The target was an N-acetyltransferase from Bacteroidaceae, possibly a single domain of it: MNPKVLKSNNNYPFKNFSGTVWYVAMGDGDISGFMPLKRNNTGFHIDNYYISDDDPSVIDSLLDSLTEAMNNGKFSLTALVHKRHVRDFRRNHFNTTIELSEYDMMQYAPVGYE

The starting antibody Fv (chains H: and L:, each numbered sequentially; unprefixed residues are the target's): VH: QVQLQESGPGLVKPSETLSLTCTVSGFSISSYSLHWVRQAPGKGLEWLGVIKRNGITFYNTPFTSRLTISVDTSKNQFSLKLSSVTAADTAVYYCAREKSAALDHWGQGTLVTVSS VL: EIVLTQSPDFQSVTPKEKVTITCRASQSIDRYLHWYQQKPDQSPKLLIKHTKTLQSGIPSRFSGSGSGTDFTLTINSLEAEDAATYYCQQFDSFPWTFGQGTKLEIK

All structures and effects on binding described here were predicted by computation, and none was measured at the bench.

## Step 1: CDR-H2 and CDR-H3

With H:R53W and H:S100L, the design underperformed the start in silico by a wide margin. H:R53 had hydrogen-bonded to the target's H93 and rested against it, while H:S100 had only grazed D60, S61 and D64. The variant could not be placed reliably on the target, so its contacts were unknown. Either added hydrophobic bulk could have been responsible. The start remained the incumbent, the best design so far.

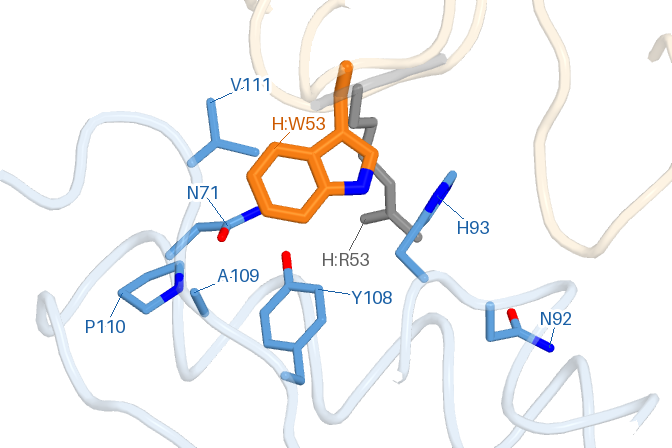
H:R53W overlaid on the earlier pose near H93, Y108 and V111, with the old side chain gray, the new one orange and target residues blue. In every panel, a dashed line is a polar contact in that particular model; the text follows the consensus of the predictions, so the two can differ.

## Step 2: CDR-H3

H:S100R, made alone, greatly underperformed the incumbent in silico. Arginine might seem a natural partner for the acidic D60 and D64, but no dependable binding mode emerged. The space that held serine may have been too tight for a long side chain, whatever its charge.

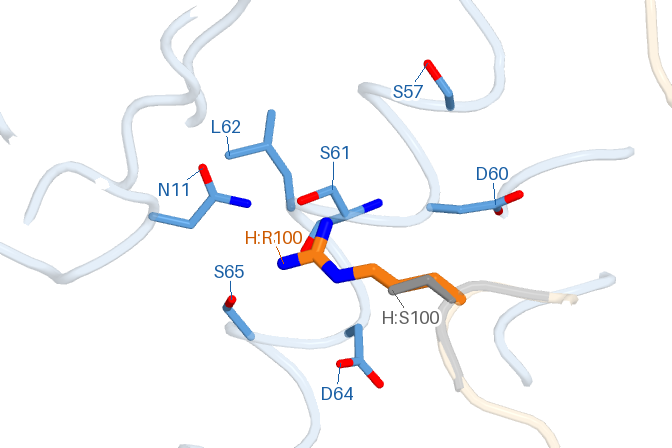
H:S100R overlaid on the earlier pose beside D60, S61 and D64.

## Step 3: CDR-L1 and CDR-L3

The pair L:R31Y and L:D92E underperformed badly in silico. L:R31 had formed a salt bridge with D53, hydrogen-bonded to the backbone of D53 and D54, and leaned on P56. L:D92 had held R87 through a salt bridge and a backbone hydrogen bond. Tyrosine removed a positive charge beside an acidic loop, and glutamate lengthened a side chain that already reached its partner. The new complex was too uncertain to show which mattered.

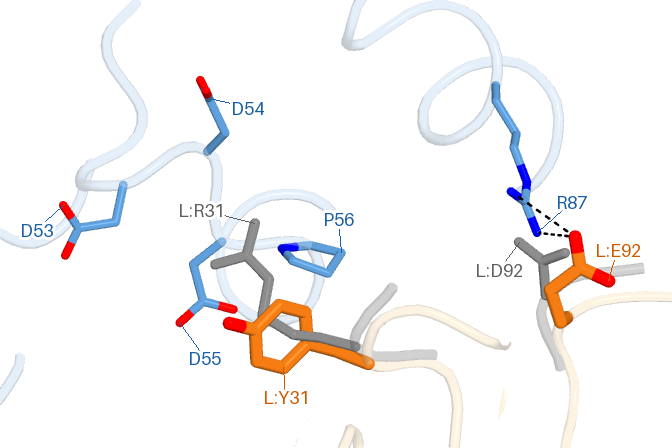
L:R31Y and L:D92E with D53, D54, D55, P56 and R87.

## Step 4: CDR-H3 and CDR-L1

Combining H:S100R with L:R31Y gave a design that underperformed heavily in silico, with no trustworthy placement. It added an arginine near D60 and D64 while removing the one that gripped D53 and D54. Because H:S100R had been costly alone, this step said little about the tyrosine.

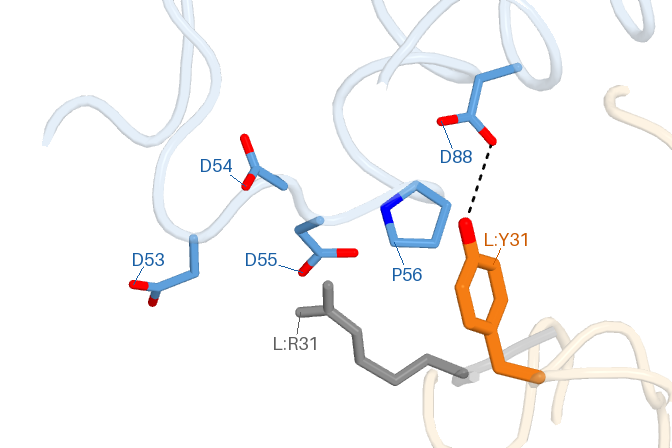
L:R31Y beside D53, D54, D55, P56 and D88.

## Step 5: CDR-L3

The single edit L:F91G sharply underperformed in silico. The phenylalanine ring had lain against the target's R91, and without it the antibody's position was unresolved. Aromatic rings pair well with arginine's flat, charged end. Glycine offered no such surface and may also have loosened the loop.

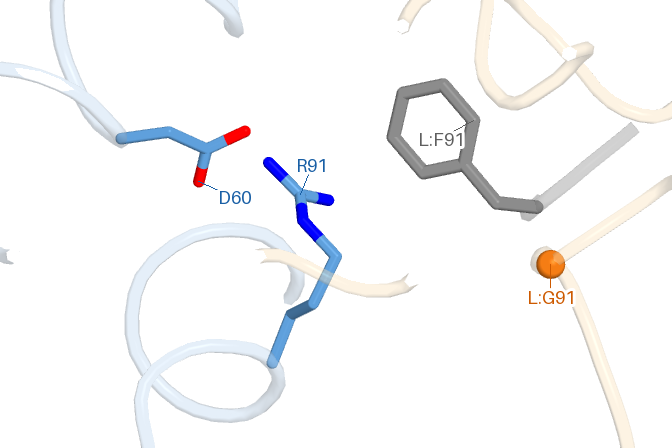
L:F91G with the target's D60 and R91.

## Step 6: CDR-H2 and CDR-L2

Together, H:R53K and L:K52E underperformed the incumbent by a long way in silico. Lysine kept the charge beside H93 but lacked arginine's broad hydrogen-bonding group. Glutamate replaced the salt-bridge partner of D55 with a like charge, inviting repulsion. With no reliable complex and neither edit tested alone, both explanations stayed tentative.

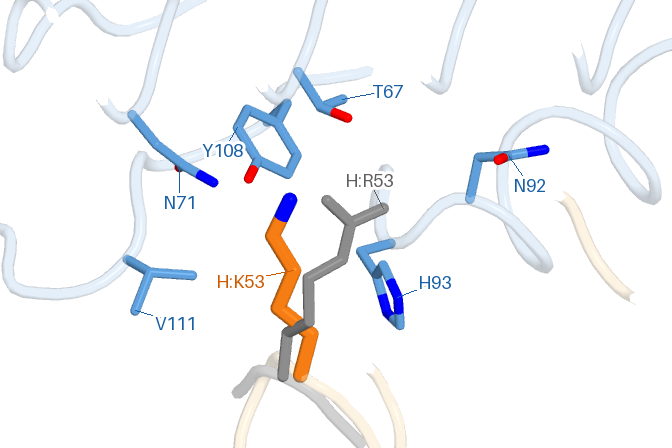
H:R53K overlaid on the earlier pose near T67, N71, H93 and V111.

## Step 7: CDR-H1 and CDR-H2

H:Y32R and H:K52L outperformed the incumbent in silico, and both were carried forward. H:Y32 had made no consistent contact, whereas arginine formed salt bridges with D64 and E68, acids one helical turn apart. H:K52 had only brushed H93, and leucine settled against its ring. Either gain could have outweighed the accompanying losses: the packing of H:R53 on H93 and the salt bridge from L:K52 to D55.

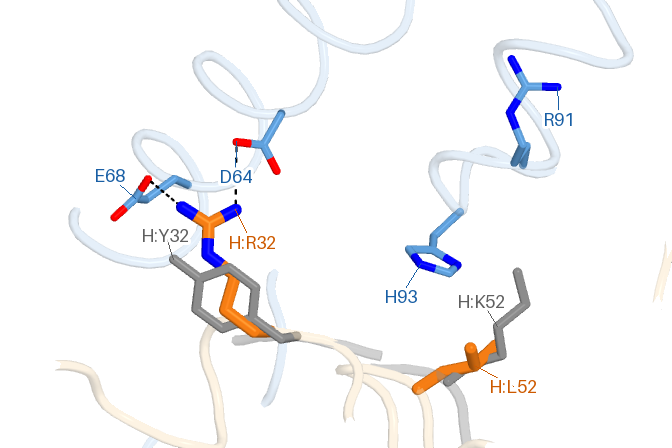
H:Y32R and H:K52L with D64, E68, R91 and H93.

## Step 8: CDR-H1 and CDR-L1

A variant carrying H:S33N and L:R31M underperformed the new incumbent severely in silico and had no credible placement. H:S33 had sat at the edge of H93, and L:R31 had still bonded to the backbone of D53 and D54. Methionine could plausibly cover P56 but could not donate those hydrogen bonds. That cast suspicion on the light-chain edit without clearing the asparagine.

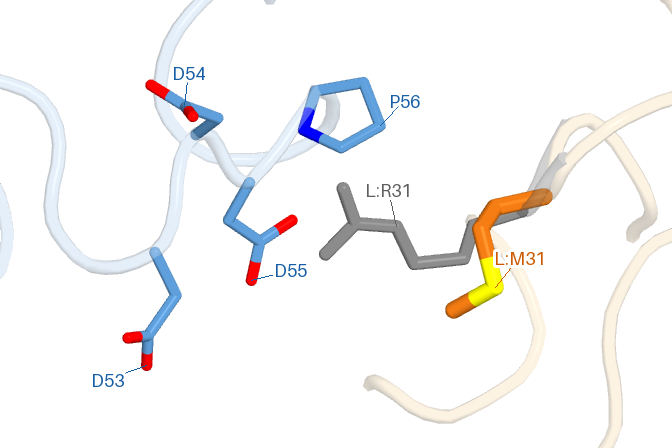
L:R31M beside D53, D54, D55 and P56.

## Step 9: CDR-H1 and CDR-H3

With H:S31N and H:S100A, the design outperformed in silico and became the incumbent. H:N31 hydrogen-bonded to N71, where serine had found no steady partner. H:A100 nestled against D60 and D64, which serine had hardly reached. Elsewhere, H:R53 regained its packing on H93 and H:K99 gained a salt bridge with D64. Alanine's fit suggested a snug site suited to a methyl group, though the credit could not be divided between the edits.

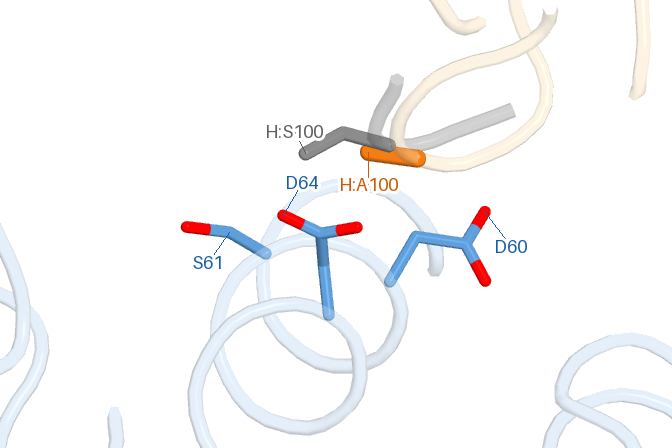
H:S100A with D60, S61 and D64.

## Step 10: CDR-H3 and CDR-L3

H:K99H paired with L:D92Q greatly underperformed in silico. Histidine still touched and hydrogen-bonded to D64, and glutamine hydrogen-bonded to R87, but each replaced a salt bridge. New links to D64 from H:R53 and the backbone of H:A100 did not compensate. Full charge pairing probably mattered at one or both edited sites.

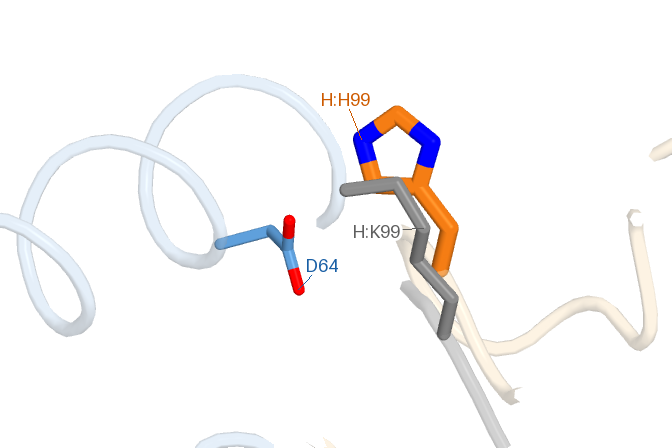
H:K99H beside D64.

## Step 11: CDR-H1 and CDR-H2

The edits H:N31I and H:L52F underperformed in silico, though less drastically. Isoleucine traded the hydrogen bond to N71 for nonpolar contact with V111. Phenylalanine lost leucine's hold on H93, perhaps because its rigid ring fitted poorly. H:R53 also gave up a hydrogen bond to T67 and engaged Y108 and the backbone of A109, so the cost had several possible sources.

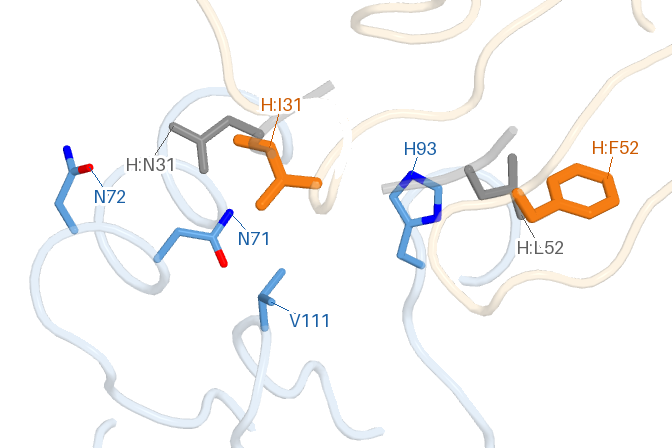
H:N31I and H:L52F with N71, N72, H93 and V111.

## Step 12: CDR-H3 and CDR-L3

In silico, H:A100S with L:F91Y underperformed by a large margin. Serine kept contact with D60 but no longer packed against D64, while tyrosine lay on R91 as phenylalanine had. H:N31 gained contact with E68, but H:K99 lost its salt bridge to D64 and L:R31 its hydrogen bonds to the backbone of D53 and D54. This fitted a preference for alanine, although tyrosine may have contributed.

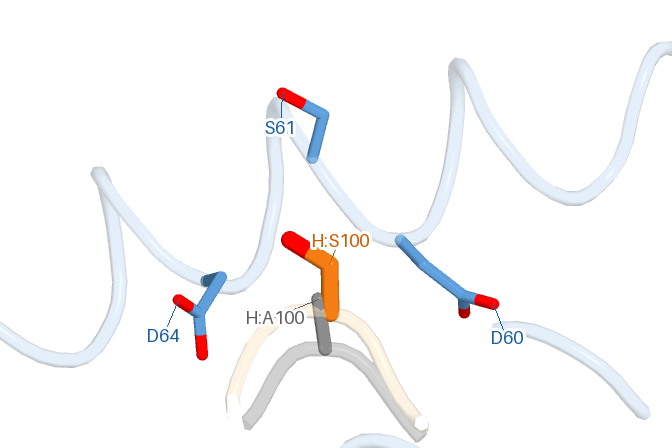
H:A100S with D60, S61 and D64.

## Step 13: CDR-L2

On its own, L:H50F underperformed steeply in silico. Phenylalanine covered P56, S57 and D60 as histidine had, but could not hydrogen-bond to D60. Heavy-chain contacts shifted too: among other changes, H:L52 left H93, H:A100 left D60 and H:A101 met R91. A ring alone was apparently insufficient, and histidine's polar nitrogen may have helped align the wider interface.

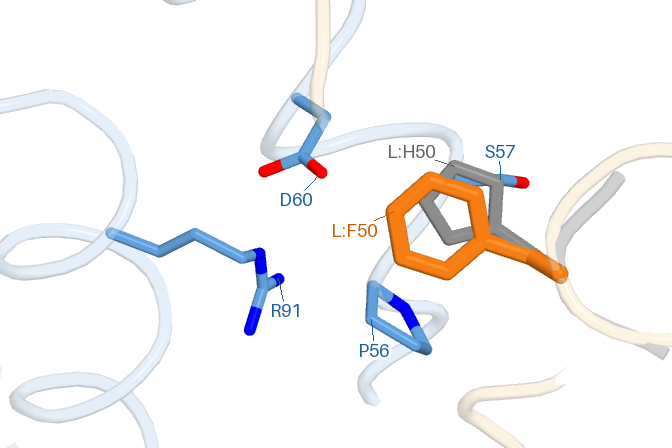
L:H50F with P56, S57, D60 and R91.

## Step 14: CDR-H1

H:S33D outperformed the incumbent in silico and was kept. Serine had scarcely reached H93, whereas aspartate hydrogen-bonded to it. A carboxylate is a good acceptor for a histidine NH, which likely explained the gain even though H:R53 lost its bond to T67. Here the improvement could be assigned to one edit.

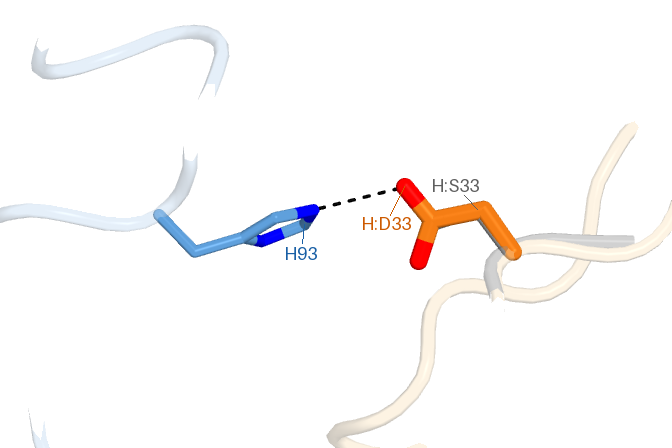
H:S33D beside H93.

## Step 15: CDR-H1 and CDR-L3

The combination of H:S30M and L:F91Y underperformed in silico. Methionine only skimmed V111, as serine had, and tyrosine preserved the contact with R91, so the edited sites offered little explanation. Nearby, however, L:H50 lost its hydrogen bond to D60, echoing step 13. The added hydroxyl may have disturbed that bond, but L:F91Y was never tested alone.

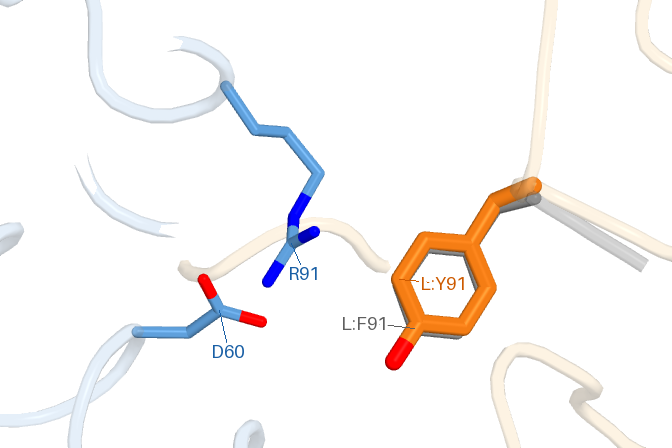
L:F91Y with the target's D60 and R91.

## The final design

The best design came from step 14 and carried H:S31N, H:Y32R, H:S33D, H:K52L and H:S100A. It far outperformed the start in silico, and its interface was predicted with confidence.

Its sequence was: VH: QVQLQESGPGLVKPSETLSLTCTVSGFSISNRDLHWVRQAPGKGLEWLGVILRNGITFYNTPFTSRLTISVDTSKNQFSLKLSSVTAADTAVYYCAREKAAALDHWGQGTLVTVSS VL: EIVLTQSPDFQSVTPKEKVTITCRASQSIDRYLHWYQQKPDQSPKLLIKHTKTLQSGIPSRFSGSGSGTDFTLTINSLEAEDAATYYCQQFDSFPWTFGQGTKLEIK

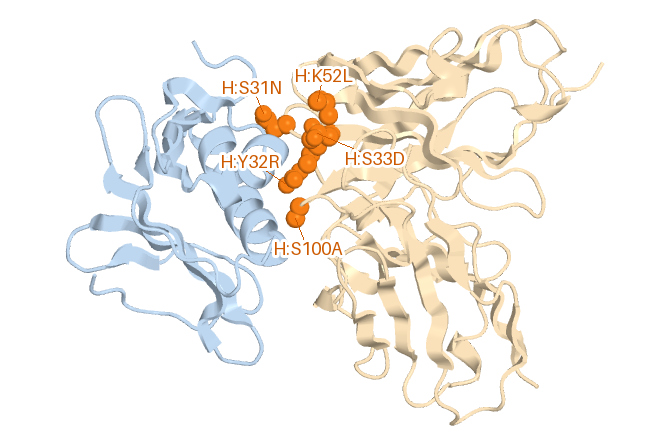
The final complex, with the target pale blue, the binder pale orange and side chains that differ from the start as orange spheres.

## What the predictions favored

Along the target's acidic helix, the predictions favored positive side chains at H:32 and H:99, where arginine and lysine paired with D64 and E68, and a small alanine at H:100 against D60 and D64. Around H93 they favored a mixture: an acceptor in H:D33, an aliphatic surface in H:L52, and both packing and hydrogen bonding from H:R53. The polar H:N31 ended up resting on N71 and bonding to the backbone of V111.

The light chain did best unchanged. L:R31 donated hydrogen bonds to the backbone of D53 and D54, L:Y32 bonded to D88 while touching P56 and R91, and L:H50 offered D60 a hydrogen-bonding ring. L:F91 gave R91 an aromatic face, and L:D92 gave R87 a negative charge.

The clearest things to avoid, each tested alone, were arginine at H:100, glycine at L:91 and phenylalanine at L:50. Paired edits argued less directly against replacing H:R53 or L:R31, neutralizing H:K99 or L:D92, and enlarging H:L52 or L:F91. Overall, predicted binding improved when residues with little or no contact gained complementary partners while the established anchor residues were kept.